# Side-chain replacements in a minibinder against FliT

The target was the flagellar protein FliT from Enterobacteriaceae.

Target sequence: METEVLRSQILELLAAMNKALDEQRWRKLPALHQRLMVVFEQYRAQETSETMLCELKETLRNGFQQIIECRQHRLEVLQSLMENHREKKEGMLAYSMVSLVSEHR

Starting binder sequence: SKKEKKYVKAYRKLFLLKKEMIKKGDSQKDVEFIEDLKILIASIGLAFENPEKFKEELKKAEKEVDEEIKEEQ

A model of the two together, with the target as the first chain:
């Protein structure tokens, strides 16, 4: 009854997040996600069916994973910047340990 | 589990990247994007058997990153 209403609200919020992705309305995602998690905590506190809870949890996990993957290109660029920073640091260490005659940086 | 470790690694990388972006003076819009992804990854823990342990692993990763940054200064 109340848990069914909360479950429906959660699924509608997830659908709204996917719609925002499809429409390239990226700025809507954080607020929708925050609202979804608030309603989910209410649902989790009230749901007594382990099966229903696990099914919704898995639906949300898959939905969030797909949203992350849709943004994967930008995520990959940002992760690449992190790896380049680490490689630069390692190169500086190698440079300081190897003779300066190599003139690499 | 394997999935949990994958998400902790992603979270750690995003937290580190956020710290570096702030230090370099990157735009607030880009910093907020990284923060939003970090939070979204953290919420995946709702599906794990022990969400509190996952949350603790994320906090541990944050502390490790902060210590690494201090040692680089």
């Amino acid at each position: 009854m109340e848990t069914e209403v909360l479950r429906s609200q959660i699924l509608e919020l997830l659908a709204a997040m996917n719609k925002a992705l499809d429409e390239q309305r990226w700025r809507k995602l954080p607020a929708l996600h925050q609202r979804l998690m608030v309603v989910f905590e209410q649902y989790r506190a009230q749901e007594t069916s382990e099966t229903m809870l696990c099914e919704l949890k898995e639906t949300l996990r898959n939905g969030f994973q797909q949203i992350i993957e849709c943004r994967q290109h930008r995520l990959e660029v940002l992760q690449s910047l992190m790896e380049n920073h680490r490689e630069k640091k390692e190169g500086m260490l190698a440079y300081s340990m190897v003779s300066l005659v190599s003139e690499h940086r | 589990s394997k999935k949990e470790k994958k998400y902790v690694k992603a979270y750690r990388k995003l937290f580190l990247l956020k710290k570096e972006m702030i230090k370099k003076g990157d735009s607030q819009k880009d910093v907020e994007f990284i923060e939003d992804l970090k939070i979204l990854i953290a919420s995946i823990g709702l599906a794990f058997e022990n969400p509190e342990k996952f949350k603790e692993e994320l906090k541990k990763a944050e502390k490790e990153v902060d210590e690494e940054i201090k040692e680089e200064q």

All structures and changes in binding described here came from computation, and none was measured.

## Round 1: L16Y+F33E+L40M

Binder Leu16, on helix 1, had no steady target contact. On helix 2, Phe33 lay against target Arg71, Arg74 and Leu78, and Leu40 sat among target His33, Phe64, Ile67 and Ile68. The variant ranked lower than the starting design, which remained the best design so far.

Tyr16 reached target His85 and Lys89, Glu33 formed salt bridges with both arginines but left Leu78, and Met40 added target Met17. Elsewhere, binder Leu14 lost target Leu75, and binder Leu46 lost target Lys57. The new ion pairs may not have repaid the lost packing, though no single replacement could be blamed.

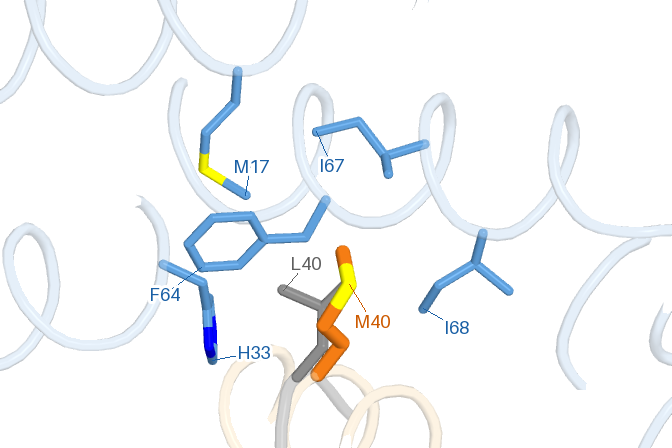
L40M among target Met17, His33, Phe64, Ile67 and Ile68, with the old side chain gray, the new one orange and target residues blue. These views use one predicted model apiece and draw its polar contacts as dashes; the discussion ignores those that don't recur across predictions.

## Round 2: L40T

Binder Leu40, in its site between target His33, Phe64, Ile67 and Ile68, became threonine. Predicted affinity decreased sharply, and no reliable complex emerged. Threonine is shorter and more polar than leucine, and this version of the binder may have had too little support elsewhere to tolerate it.

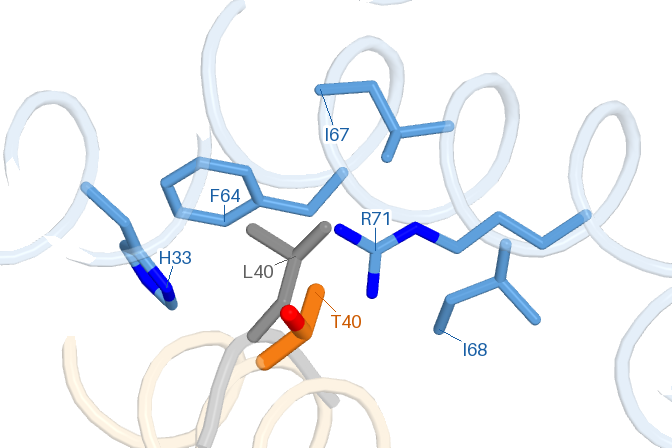
L40T with target His33, Phe64, Ile67, Ile68 and Arg71.

## Round 3: I39V

Ile39, on binder helix 2, only grazed target His33. Shortening it to valine was computed to be unfavorable.

Val39 kept that faint contact. Binder Phe48 met target Arg61 as binder Lys3 moved away from it, and binder Leu46 lost target Phe40 and Lys57. A small shift of the helix may have been responsible, but the local contacts offered no explanation.

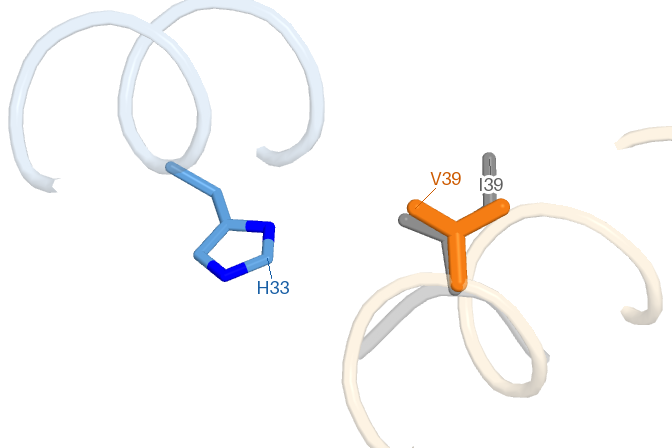
I39V beside target His33.

## Round 4: L37F+L40S+E72Q

Binder Leu37 rested on target Leu75, Leu40 occupied the site around target Phe64, and Glu72, on helix 3, had no lasting partner. The combination was far inferior by the score, and its binding geometry was uncertain. Putting a small, polar serine in a hydrophobic site was one plausible cause, and crowding by Phe37 was another.

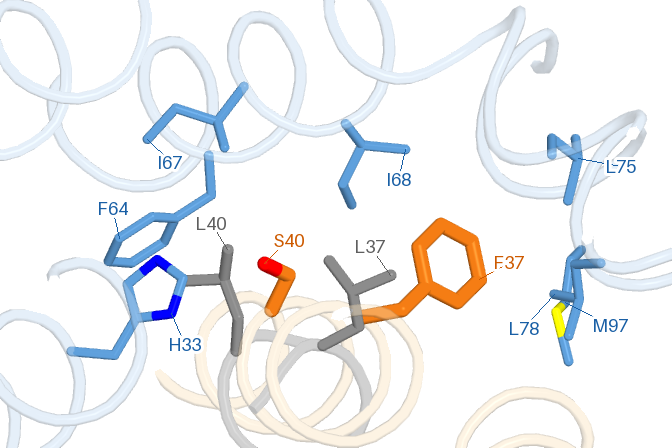
L40S and L37F near target His33, Phe64, Ile67, Ile68, Leu75 and Leu78.

## Round 5: K3L

Lys3, on binder helix 1, held its positive charge close to that of target Arg61. Leucine here was predicted to impair binding severely, and the binder could not be placed with confidence.

Removing a repulsion would ordinarily help, so the contacts did not explain this result. Possibly the position needed a polar side chain.

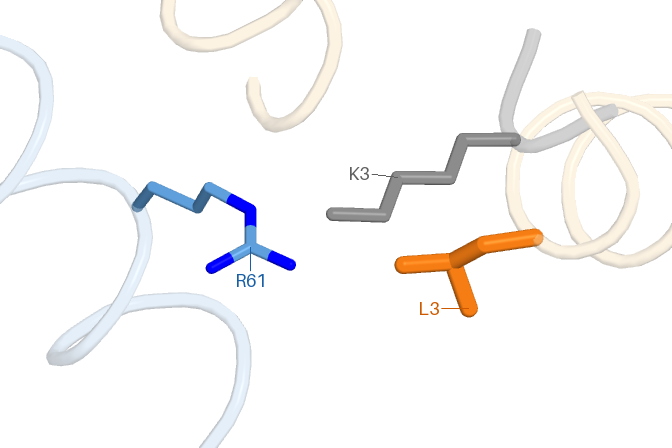
K3L next to target Arg61.

## Round 6: E20A+F33V+L37H

Binder Glu20 brushed target Met82, Phe33 covered target Arg71, Arg74 and Leu78, and Leu37 met target Leu75. This variant ranked much lower and gave no dependable structure. Valine offers less surface than an aromatic ring, and histidine is more polar than leucine, so neighboring turns of helix 2 may both have lost hydrophobic packing.

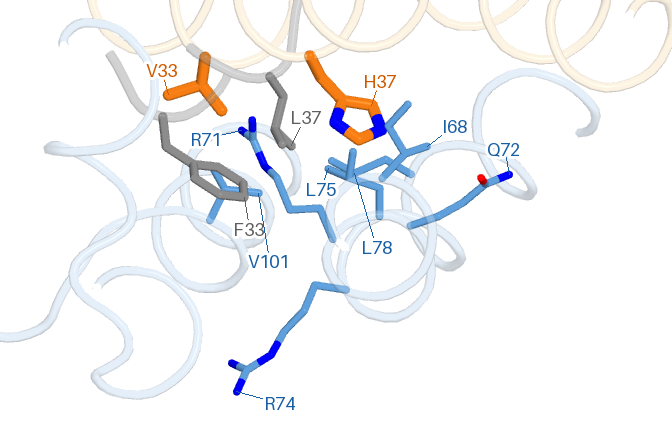
F33V and L37H facing target Ile68, Arg71, Arg74, Leu75 and Leu78.

## Round 7: L37R+I44W+P51R

In the binder, Leu37 contacted target Leu75, Ile44 lay against target Arg61 and Phe64, and Pro51, on helix 3, just reached target Arg44. The set was computed to be strongly unfavorable, leaving the bound arrangement unresolved. The added arginines may have been repelled by this arginine-rich surface, and tryptophan may have been too bulky for position 44.

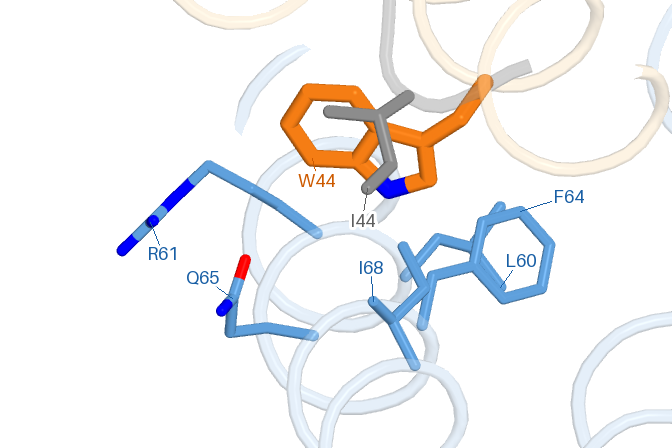
I44W with target Leu60, Arg61, Phe64, Gln65 and Ile68.

## Round 8: K13L+K29E+L46K

Binder Lys13 made no consistent contact, and Lys29 skimmed target Arg74. Leu46, near the end of helix 2, nestled among target Met37, Phe40, Lys57 and Leu60. A large decrease in predicted affinity followed, with no trustworthy model of the complex.

Lys46 was the likeliest cause, since it would bring a positive charge into a mostly nonpolar patch beside a target lysine. It was not tested alone.

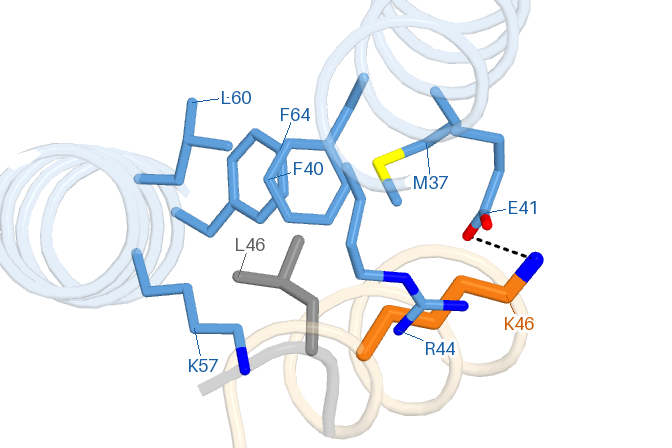
L46K among target Met37, Phe40, Lys57 and Leu60.

## Round 9: K18L+E20K+D30E

Binder Lys18 had no regular partner, Glu20 lightly touched target Met82, and Asp30, early in helix 2, formed a salt bridge with target Arg74. By the score, the variant was far inferior, and its placement was unreliable. Reversing the charge at position 20 could have hurt near a basic stretch of the target, but the effects could not be separated in this round.

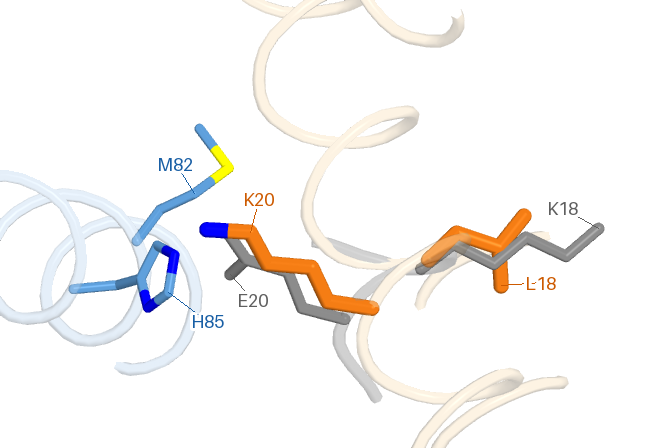
E20K and K18L near target Met82 and His85, with the variant laid onto the earlier design's pose.

## Round 10: D30E

Binder Asp30, the partner of target Arg74, was now replaced alone. Glutamate was predicted to impair binding greatly, and no convincing complex was found.

The charge was unchanged, so the extra methylene group may have fitted poorly, or aspartate may have helped shape the start of the helix. This conservative replacement could have accounted for round 9 by itself.

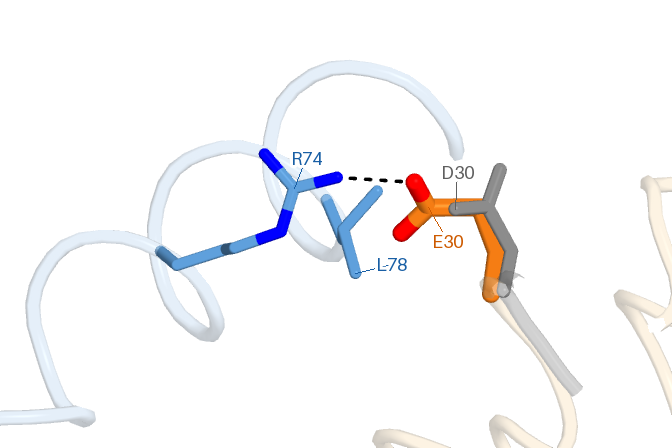
D30E beside target Arg74 and Leu78.

## Round 11: E20L+L40Y+I44T

Binder Glu20 lay at the fringe of target Met82, while Leu40 and Ile44 shared target Phe64 from successive helical turns. The variant ranked far below the best design so far, with no clear binding mode. Tyrosine may have overfilled the site at position 40 while threonine removed nonpolar surface at position 44.

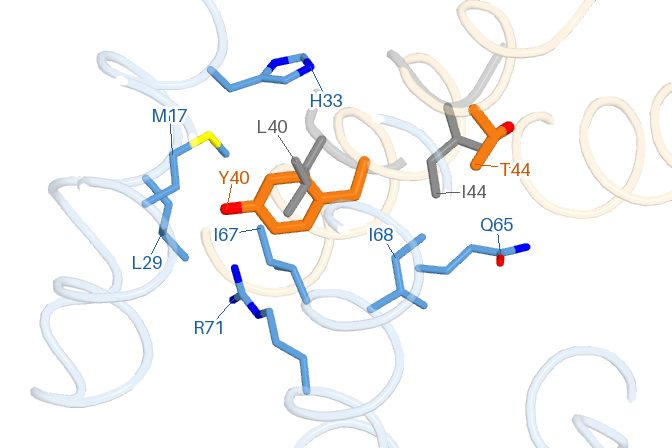
L40Y and I44T with target Met17, His33, Gln65, Ile67 and Ile68.

## Round 12: L14D+I34L+I44K

Binder Leu14 leaned on target Leu75, Ile34 on target Leu78, and Ile44 on target Arg61 and Phe64. These replacements were computed to be highly unfavorable, and new contacts could not be assigned. Asp14 and Lys44 would both place charges where hydrocarbon had packed, probably at a cost in lost hydration, and Lys44 would also face the like charge of target Arg61.

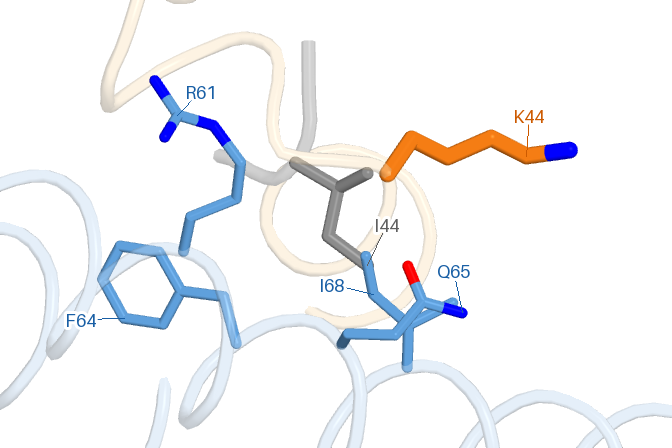
I44K near target Arg61, Phe64, Gln65 and Ile68.

## Round 13: L16F

Binder Leu16, which had no stable contact with FliT, became phenylalanine. Predicted affinity decreased, so the starting sequence was still the best design so far.

Phe16 reached target Glu90, but binder Leu14 lost target Leu75, and binder Leu46 lost target Lys57 and Leu60. Similar losses had accompanied Tyr16 in round 1, suggesting that a ring here gained a peripheral contact by disturbing more useful ones.

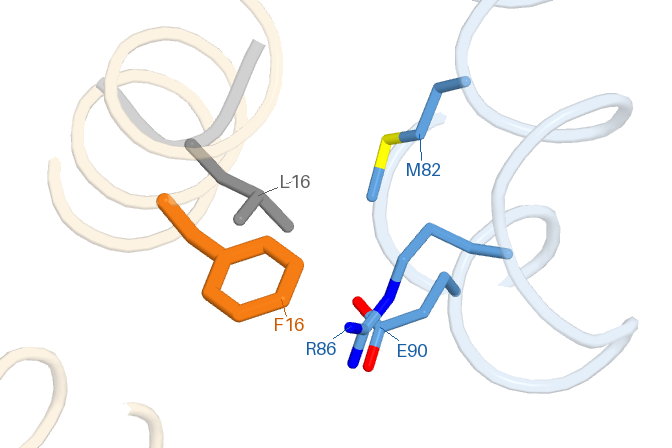
L16F with target Met82, Arg86 and Glu90.

## Round 14: D26F

Asp26, in the loop between binder helices 1 and 2, had no persistent target contact. Phenylalanine was predicted to improve binding, and this variant became the best design so far.

Phe26 settled against target Leu78, Leu81 and Met82, and binder Met21 gained contact with target Leu78. The ring probably extended the interface over a hydrophobic patch that a short, charged aspartate could not use.

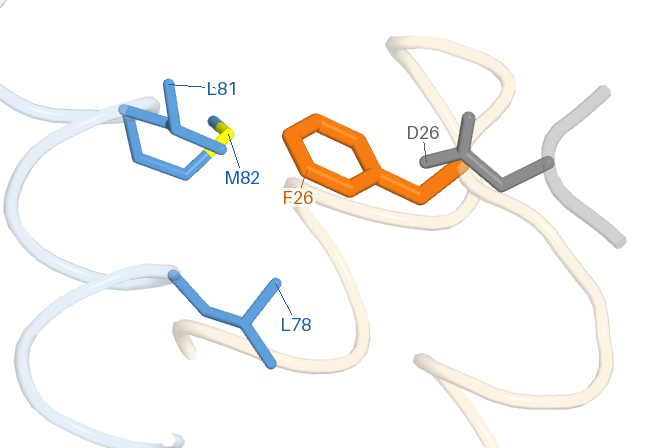
D26F with target Leu78, Leu81 and Met82.

## Round 15: M21R

In the design carrying D26F, Met21 on binder helix 1 lay against target Leu78 and Met82. The arginine variant ranked much lower and yielded no credible bound structure. Its charged group probably disrupted the nonpolar cluster that binder Met21 and Phe26 had formed with the target.

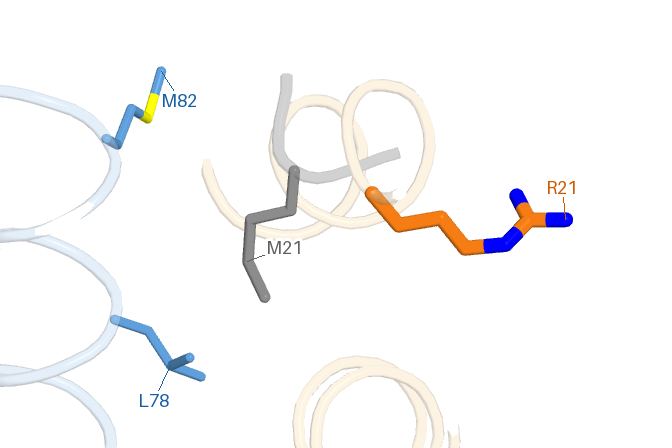
M21R facing target Leu78 and Met82.

## Round 16: D36S

Asp36, midway along binder helix 2, rested against target Pro30. Serine was superior by the score and was carried forward with D26F.

Ser36 contacted target Trp26 and Leu29. Nearby, binder Glu32 met target Trp26 and Arg27, and binder Lys29 formed a hydrogen bond to target Gln24. A smaller, uncharged side chain may have let the helix settle toward the tryptophan. In exchange, binder Asp30 lost its salt bridge to target Arg74, Leu40 lost target His33, and Ser43 lost target Met37. That salt bridge therefore appeared dispensable in this arrangement.

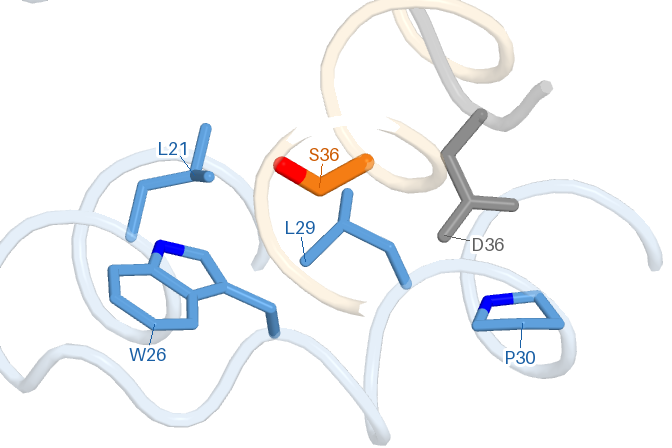
D36S near target Leu21, Trp26, Leu29 and Pro30.

## Round 17: K13M+E20A+A47Y

Binder Lys13 grazed target Met92 and Tyr95, while Glu20 now lay against target Met82 and formed a salt bridge with target Arg86. Binder Ala47 fitted against target Lys57 and Arg61, with a backbone hydrogen bond to the latter. Predicted affinity decreased markedly, and the variant was dropped.

Met13 contacted target Tyr95, Ala20 met target Met92, and Tyr47 kept only the packing against target Arg61. Binder Ile41 gained target Ile68, but Lys29 lost its bond to target Gln24, and Leu46 lost target Leu36. Either the missing salt bridge or a bulky ring in alanine's place could have contributed.

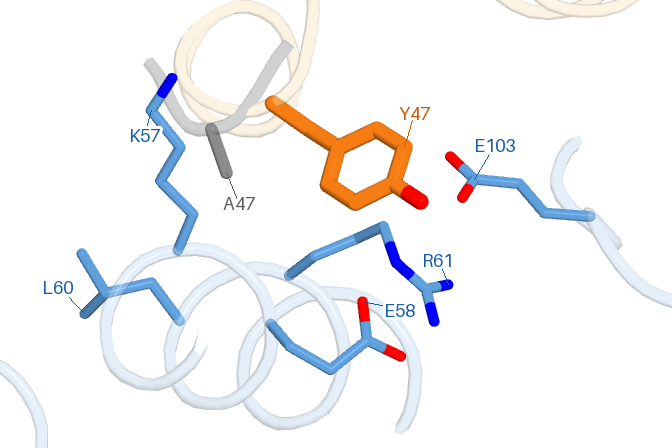
A47Y with target Lys57, Glu58, Leu60 and Arg61.

## Round 18: I41V

Ile41, on binder helix 2, made only glancing contact with target Ile68. Valine was computed to be unfavorable and was not kept. Val41 touched the same residue just as lightly, so the contacts gave no reason. The missing methyl group may have mattered to the binder's own packing.

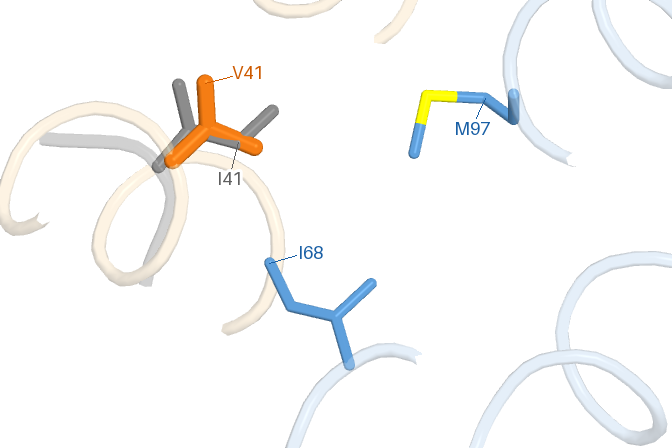
I41V beside target Ile68 and Met97.

## Round 19: K3E+A10L+L40T

In the best design so far, binder Lys3 brushed target Glu103, Ala10 touched target Leu100, and Leu40 sat among target Leu21, Phe64, Ile67 and Ile68. The combination ranked higher, and all three replacements were kept.

Glu3 lay against target Arg61 and formed a salt bridge with it. Leu10 skimmed target Ile68 and Leu75, and Thr40 retained target Phe64, Ile67 and Ile68. Binder Tyr7 gained target Ile68 and Ile44 gained target Gln65, while binder Lys24 lost target His85.

The new charge pair was a plausible contributor, but no variant isolated it. L40T had been strongly unfavorable alone in round 2, so the replacements made since may have accommodated threonine or simply outweighed its cost.

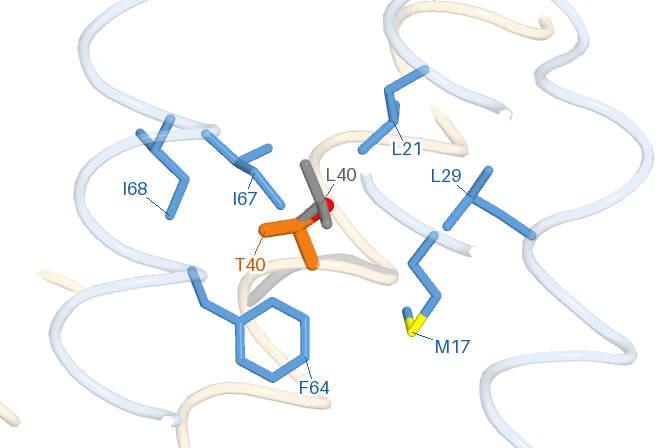
L40T among target Met17, Leu21, Leu29, Phe64, Ile67 and Ile68.

## The final design

The best design overall carried K3E+A10L+D26F+D36S+L40T. It ranked far higher than the starting design, and its interface was predicted with confidence.

Final binder sequence: SKEEKKYVKLYRKLFLLKKEMIKKGFSQKDVEFIESLKITIASIGLAFENPEKFKEELKKAEKEVDEEIKEEQ

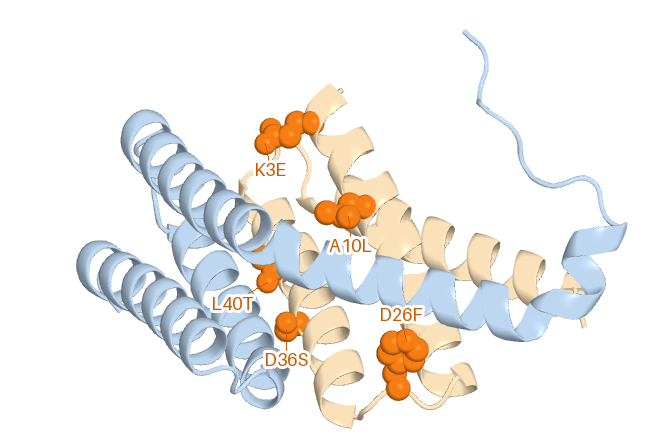
The whole final complex, with the target pale blue, the binder pale orange and the side chains that differ from the start as orange spheres.

## What the predictions favored against FliT

The predictions favored a largely hydrophobic face on binder helix 2. Phe33, Ile34 and Leu37 covered the target surface from Arg71 to Leu78, and Thr40 and Ile44 met the region around target Phe64. Binder Leu46 lay on target Leu36, Met37 and Phe40, with a small Ala47 against target Lys57 and Arg61. Outside this helix, nonpolar Leu14, Leu17 and Met21 and an aromatic residue at position 26 extended the binder's cover from target Leu75 to His85.

Among the binder's polar positions, a small, neutral serine was preferred to aspartate at 36, near target Trp26, and aspartate was preferred to glutamate at 30. The final model also paired binder Glu3, Glu20 and Glu32 with target Arg61, Arg86 and Arg27, respectively, and binder Ser43 formed a hydrogen bond to target His33.

Single replacements argued against leucine at binder position 3, phenylalanine at 16, arginine at 21 and valine at 39 or 41. Combined replacements argued, less directly, against charges at 14, 33, 37, 44 and 46 and against large rings at 40, 44 and 47. Position 40 depended on context: leucine suited the starting design, and threonine was tolerated only alongside other changes.